# Nanobody mutations at a site on a phage tail completion protein

This site on the tail completion protein of an uncultured Caudovirales phage posed a mixed chemical problem. A binder had to cover strands bearing nonpolar, serine and threonine side chains while accommodating charged loops nearby. All structures and outcomes were computed, and binding was never measured.

Target sequence: MTSQLDSILDAVEAMTVTGVTTVYRGSSLKDSAEIADIPMRIISAIGMSSARIQTKTLGGSGHVMMAEWTITDLALLRSAGMGLGLSDIAPSVEAYLGAYHDAVRSLSAPSWALIDLRCRAQVLEFPAASSRNYDAVVATLVFREINQ

Starting nanobody (VHH): QVQLVESGGGSVQAGGSLRLSCAASGSTNTLYNLGWFRQAPGKEREGVAALDRFFKGPYYADSVKGRFTVSLDNAKNTVYLQMNSLKPEDTALYYCAASDEVNFNYFKPEKYDYWGQGTQVTVSA

Predicted structure:
């Protein structure tokens, strides 16, 4: 069985989320990532799990173990606690959530499927100990591999 | 709800090694920060090692760099702390901690929502 993790990450990285064009993989983001990169998305995989999927065959029912991958997609958006009526080009949390749900509709492949999506907002200090706070959205996506 | 259970503590001579484990159970898909803290008697709880799920860490306190290694087994939802070249000053109650919010201040205990009950490490001279 060939892992589909790279295909999944490529698709999540490539999807168009209106208002946020800068995307990093978490493993390539430097400790001192530039504030000029905001608005940005940072994606990472948190490993494989398996699920038992009941199947039907000519001889009766059985189970197949299917790999599942959890992907985290962190967006850093506009500065929190600063004036929001200025020329800030980053989307609001509400606008981003809409754009994100639209974007995930493009995620498809014969070899895997998105089976769960959860988004939530938080305020995030970035960089650490900087006193610079940003609106952020953390999306958690679960994909299941499909044997072909 | 998340539960964290530490294991692997014990007594060892200076220069020895121990491996601590922290098994996470419950709603673990949203645990973004994972860390090890320790507290010696009469002292404040201090950060030892940490991981996050975006950069994968590891991050270490200066006092343990080169001697301790933190790692994560995602399939088992288990965080490990390999402690080598142990010194008497490493004697402490060691805690595993986790947060379901993203935070880049890895060694601030107030940024962690879930804590284990701790496992004792004692290093004799």
């Amino acid at each position: 069985m060939t892992s589909q993790l790279d295909s999944i990450l490529d698709a999540v990285e490539a999807m168009t989320v209106t208002g946020v064009t800068t995307v990093y993989r978490g493993s390539s983001l430097k400790d001192s990532a530039e504030i000029a990169d905001i608005p940005m998305r940072i994606i990472s995989a948190i490993g494989m799990s398996s699920a038992r999927i009941q199947t039907k065959t000519l001889g009766g029912s059985g189970h197949v173990m299917m790999a599942e991958w959890t992907i985290t997609d962190l967006a850093l958006l506009r500065s929190a606690g600063m004036g929001l009526g200025l020329s800030d080009i980053a989307p609001s949390v509400e606008a981003y959530l809409g754009a994100y749900h639209d974007a995930v509709r493009s995620l498809s492949a014969p070899s895997w499927a998105l089976i769960d999506l959860r988004c939530r907002a938080q305020v995030l200090e970035f960089p650490a100990a900087s006193s610079r706070n940003y609106d952020a959205v953390v999306a958690t996506l679960v994909f299941r591999e499909i044997n072909q | 709800q998340v539960q964290l259970v530490e294991s692997g503590g014990g007594s060892v001579q200076a220069g020895g090694s121990l491996r601590l484990s922290c098994a996470a159970s419950g709603s673990t898909n949203t645990l973004y920060n994972l860390g090890w803290f320790r507290q010696a008697p009469g002292k404040e709880r201090e950060g030892v090692a940490a991981l996050d799920r975006f950069f994968k860490g590891p991050y270490y306190a200066d006092s343990v760099k080169g001697r301790f290694t933190v790692s994560l087994d995602n399939a088992k939802n288990t965080v490990y702390l390999q402690m080598n070249s142990l010194k008497p000053e490493d004697t402490a109650l060691y805690y595993c901690a986790a947060s379901d919010e993203v935070n880049f201040n890895y060694f601030k205990p107030e940024k962690y929502d879930y804590w284990g009950q701790g496992t004792q490490v004692t290093v004799s001279a």

Numbering is sequential along each chain, not an antibody scheme. Residues belong to the nanobody unless assigned to the target. Each variant was made from, and compared with, the current lead, initially the starting design.

(1) F104→Y added a hydroxyl to a CDR3 ring that lay against target L124 and F126. Predicted binding was greatly reduced. No reliable complex emerged, possibly because the hydroxyl was costly to bury against those nonpolar residues.

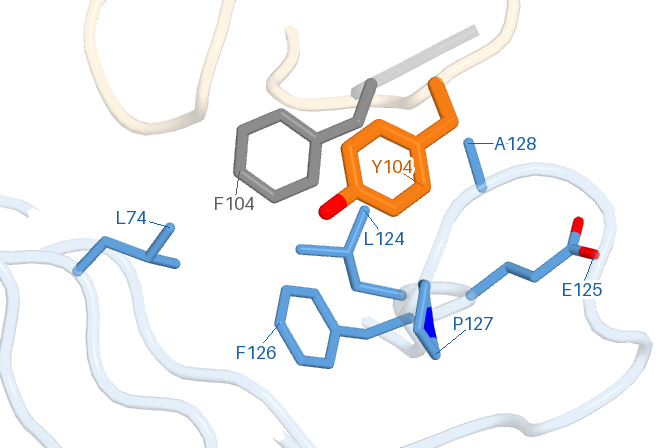
F104→Y beside target L124 and F126, with the old side chain gray, the new one orange and target residues blue. In every panel, a dashed line is a polar contact in that particular model; only those that persist from model to model count as bonds in the text.

(2) N105→L replaced a CDR3 amide that hydrogen-bonded to target E125 and the target A129 backbone. The variant underperformed badly in silico. Its placement was uncertain, plausibly because a leucine side chain can form neither bond.

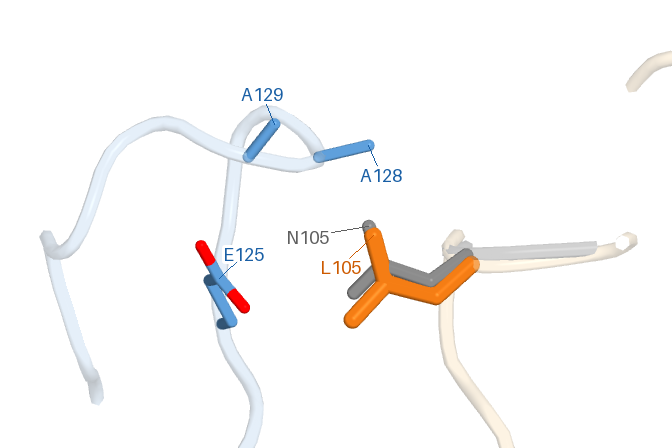
N105→L, overlaid on the earlier complex, near target E125 and A129.

(3) R53→Y changed a CDR2 residue that contacted target I46 and made a backbone hydrogen bond to target S44. Predicted binding was reduced. Tyrosine kept both interactions, reached target G47 and bonded to the target M48 backbone, while framework N74 lost its contact. These contacts did not explain the decline; losing the positive charge may have mattered.

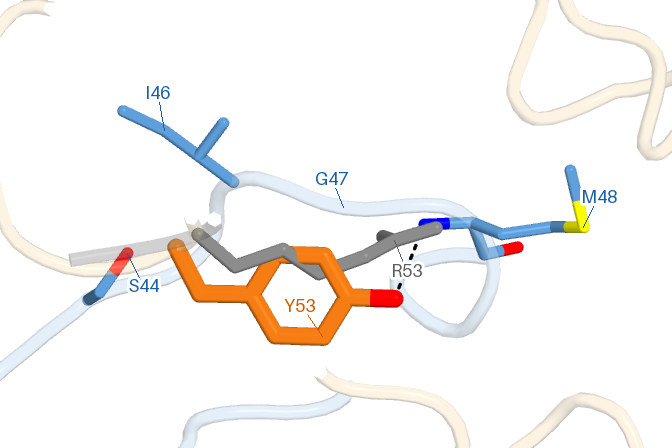
R53→Y with target S44, I46, G47 and M48.

(4) G57→K gave a side chain to a CDR2 position without lasting target contact. The variant outperformed in silico and became the current lead. K57 formed a salt bridge with target D31, the likely source of the gain, although hydrogen bonds from Y32, R53 and F54 also rearranged.

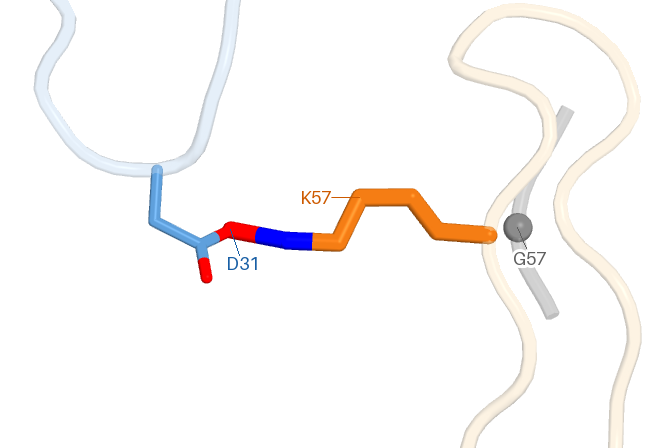
G57→K with target D31.

(5) F107→L shrank a CDR3 residue that had no persistent target contact. Predicted binding fell sharply. Leucine made none either, so the ring may have supported the loop's shape.

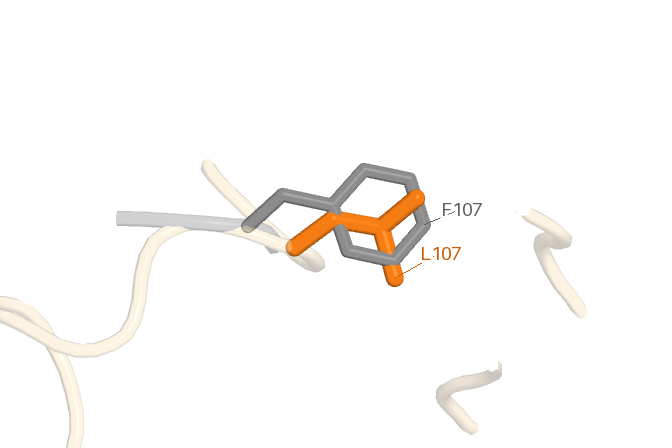
F107→L, with no target residue close enough to draw.

(6) F54→Y, V102→T and Y106→D were combined. In CDR2, F54 lay against target I42, S44, I46, T72 and L74. In CDR3, V102 contacted target Q122, L124 and V138, while Y106 had no regular partner. The set was expected to hurt severely. No dependable complex formed, perhaps because two nonpolar contact residues gained hydroxyls.

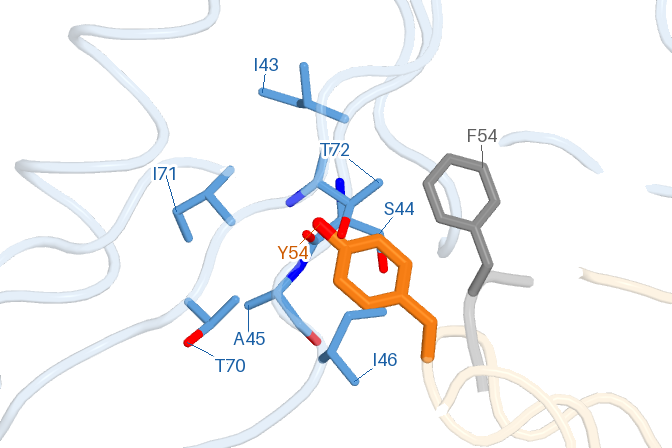
F54→Y, overlaid on the earlier complex, near target S44, I46 and T72.

(7) F54→Y, at the ring covering the target strands, was paired with Y106→H, at a position lacking stable contact. The pair underperformed by a wide margin in silico. The nanobody shifted, neither new residue held onto the target, and F55 lost target I42 and F126. A poorly accommodated hydroxyl at 54 was plausible, but its effect was not isolated.

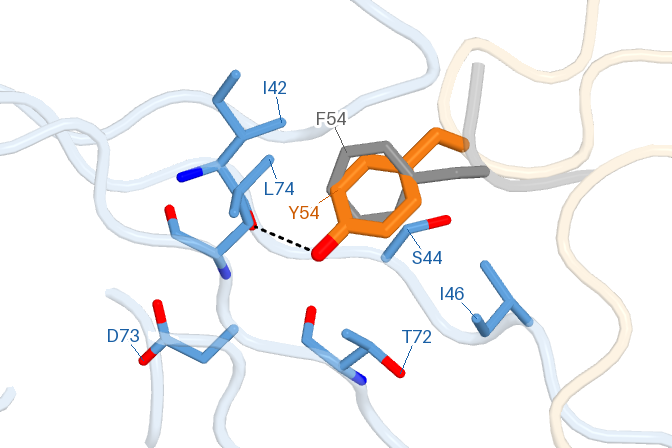
F54→Y with target I42, S44, T72 and L74.

(8) R53→P and F55→W altered CDR2, where R53 touched target I46 and bonded to its backbone, and F55 rested on target G26, L29, I42 and F126. Predicted binding was greatly reduced. In a shifted complex, P53 only grazed target I46, W55 found no stable partner, and the K57 salt bridge disappeared. Proline's rigidity or tryptophan's bulk may have displaced the loop.

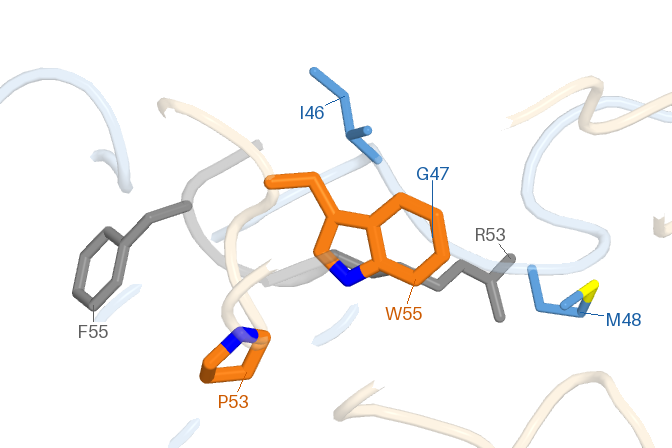
F55→W and R53→P near target I46, G47 and M48, with the old binder overlaid on the new complex.

(9) L31→Y and Y32→F in CDR1 accompanied F54→W at the strand-facing ring. L31 had brushed target I46, while Y32 contacted target I46 and hydrogen-bonded to target T72. This variant did far worse in silico. It could not be placed reliably, and either added bulk or the lost Y32 hydroxyl could have been responsible.

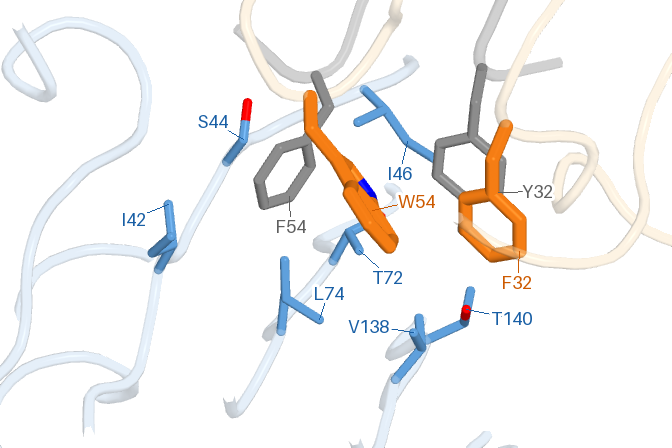
F54→W and Y32→F with target I42, I46, T72 and L74.

(10) N29→L, F55→S and N103→M spanned all three CDRs. N29 had lightly touched target I46 and T70, N103 had skimmed target L124, and F55 had covered the patch around target L29. The combination was expected to hurt greatly. No clear binding geometry remained, perhaps because serine left that nonpolar patch uncovered.

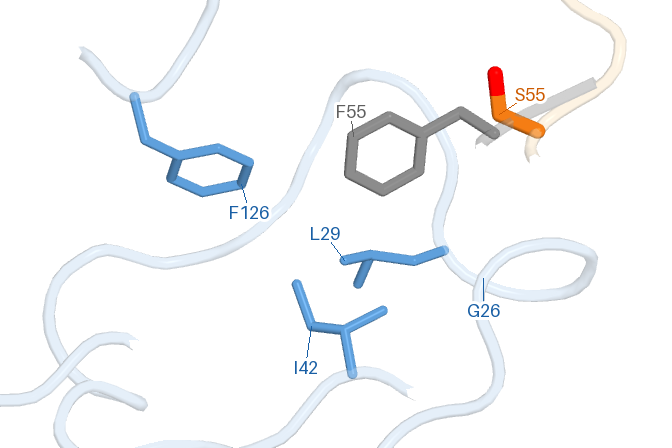
F55→S, overlaid on the earlier complex, near target G26, L29, I42 and F126.

(11) F55→L and F104→V replaced two rings, the first on the patch around target L29 and the second on target L124, F126 and A128. Predicted binding improved, and both mutations entered the current lead. L55 made only glancing contacts, V104 met target E125 and A128, K56 reached target S27, and N105 regained its bond to target E125. Smaller nonpolar residues may have let their neighbours settle, though neither mutation was tested alone.

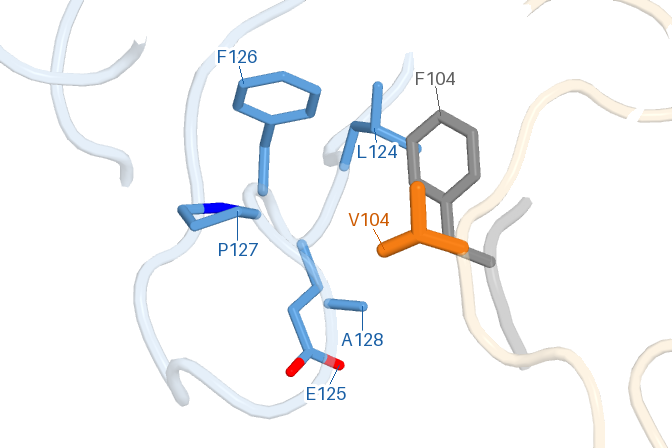
F104→V with target L124, E125, F126 and A128.

(12) N29→G, F54→Y and V104→Q came together. N29 had contacted target T70, F54 target I42, S44, T72 and L74, and V104 target E125 and A128. The variant underperformed heavily in silico. Its orientation was unresolved, possibly reflecting a looser CDR1 or added polarity at 54 and 104.

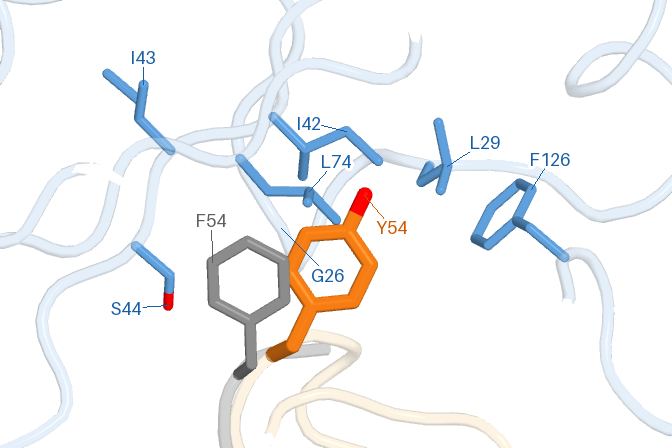
F54→Y, overlaid on the earlier complex, near target I42, S44 and L74.

(13) F54→Y, on the same target strands, was paired with K108→Q at a CDR3 position without sustained contact. Predicted binding dropped steeply. No convincing complex emerged, again suggesting a misfitting hydroxyl, although the lost charge could have contributed.

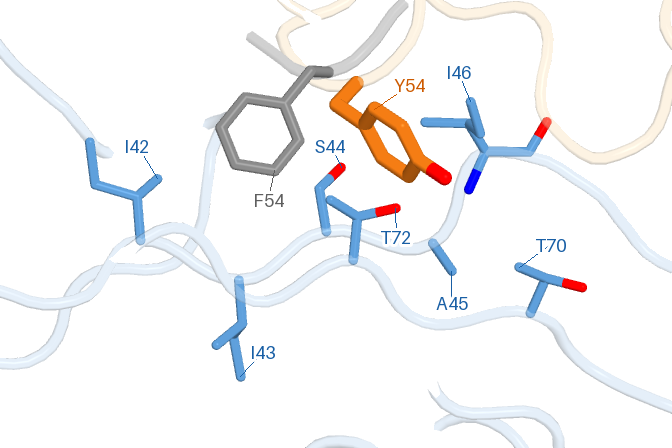
F54→Y, overlaid on the earlier complex, near target I42, S44 and T72.

(14) D52→S and R53→K in CDR2 joined V102→L in CDR3. D52 had no consistent partner, R53 engaged target I46, and V102 touched target V138 and made a backbone hydrogen bond to target Q122. The set was expected to help and was carried forward. S52 remained unengaged, K53 kept the bond to the target I46 backbone, and L102 traded valine's contacts for target L124. Leucine's longer reach or removal of the negative charge may have helped.

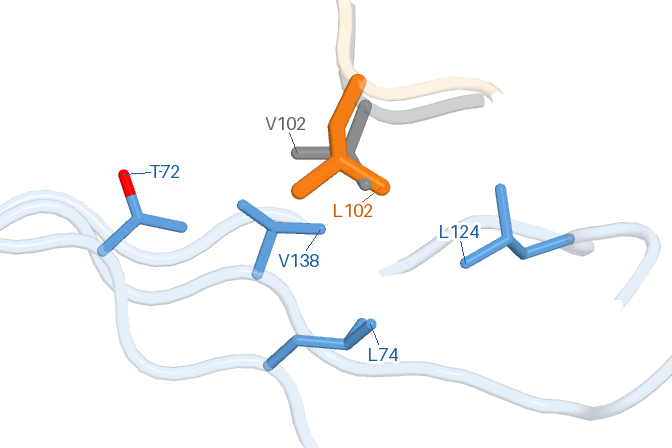
V102→L with target T72, L74, L124 and V138.

(15) L31→F, L55→N and L102→P replaced three leucines. L31 had grazed target I46, L55 had brushed target G26, S27 and L29, and L102 had rested on target L124. Predicted binding was much reduced. The complex was poorly defined; proline may have distorted CDR3, but the mutations could not be separated.

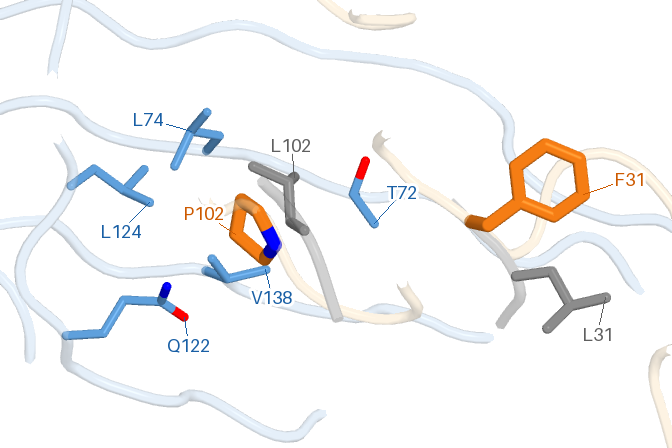
L102→P and L31→F with target L74, Q122 and L124.

(16) N29→D, L102→F and N103→H were combined. N29 had bonded to the target M48 backbone, while L102 and, faintly, N103 touched target L124. In silico, the variant fell far behind the current lead. It found no settled position, perhaps because aspartate cannot donate a side-chain hydrogen bond or phenylalanine was too large.

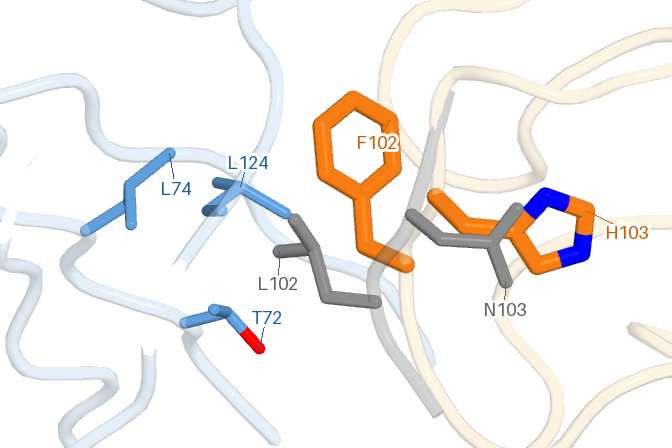
L102→F and N103→H, overlaid on the earlier complex, near target T72, L74 and L124.

(17) L102→Q put an amide in place of the leucine against target L124. The mutation was expected to hurt substantially. No reliable complex was obtained, suggesting that this position needed a nonpolar side chain.

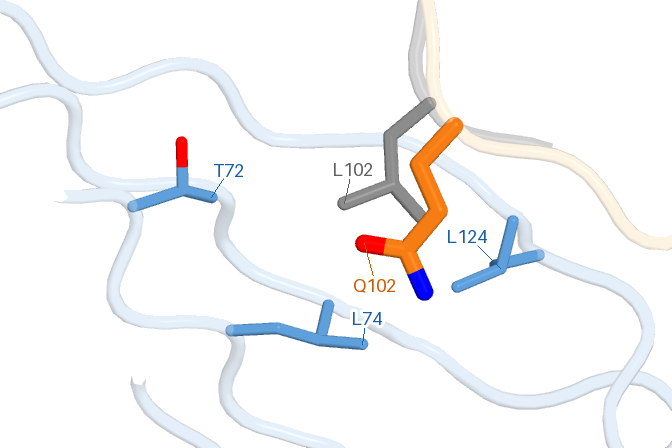
L102→Q, overlaid on the earlier complex, near target T72, L74 and L124.

Variant 14 was the best overall, carrying D52→S, R53→K, F55→L, G57→K, V102→L and F104→V. It far outperformed the starting design in silico, and its interface was confidently modelled.

Final sequence: QVQLVESGGGSVQAGGSLRLSCAASGSTNTLYNLGWFRQAPGKEREGVAALSKFLKKPYYADSVKGRFTVSLDNAKNTVYLQMNSLKPEDTALYYCAASDELNVNYFKPEKYDYWGQGTQVTVSA

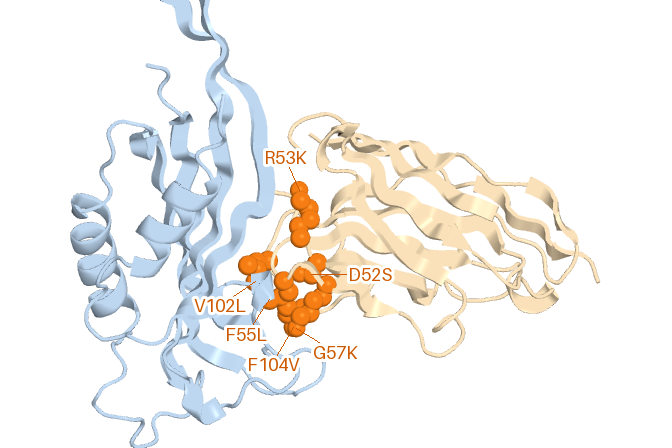
The final complex, with the target pale blue, the nanobody pale orange and side chains that differ from the start as orange spheres.

The predictions favored a nonpolar core with polar contacts around it. F54 and Y32 covered the target strands, with Y32 also bonding to target T72. Moderately sized aliphatic residues suited 102, against target L124, and 104, against the target loop from E125 to A128, while leucine sufficed at 55. At the edge, the predictions favored lysine at 57 opposite target D31, the only gain traced to a single mutation. They also favored a basic residue at 53, and retained N29 and K56 as hydrogen-bond partners for the target backbone.

Single mutations argued against tyrosine at 53 or 104, glutamine at 102, and leucine in place of N105 or F107, even though F107 had no lasting target contact. Evidence from combined mutations, which was less direct, argued for avoiding tyrosine or tryptophan at 54, polar or bulkier residues at 55, and proline at 53 or 102.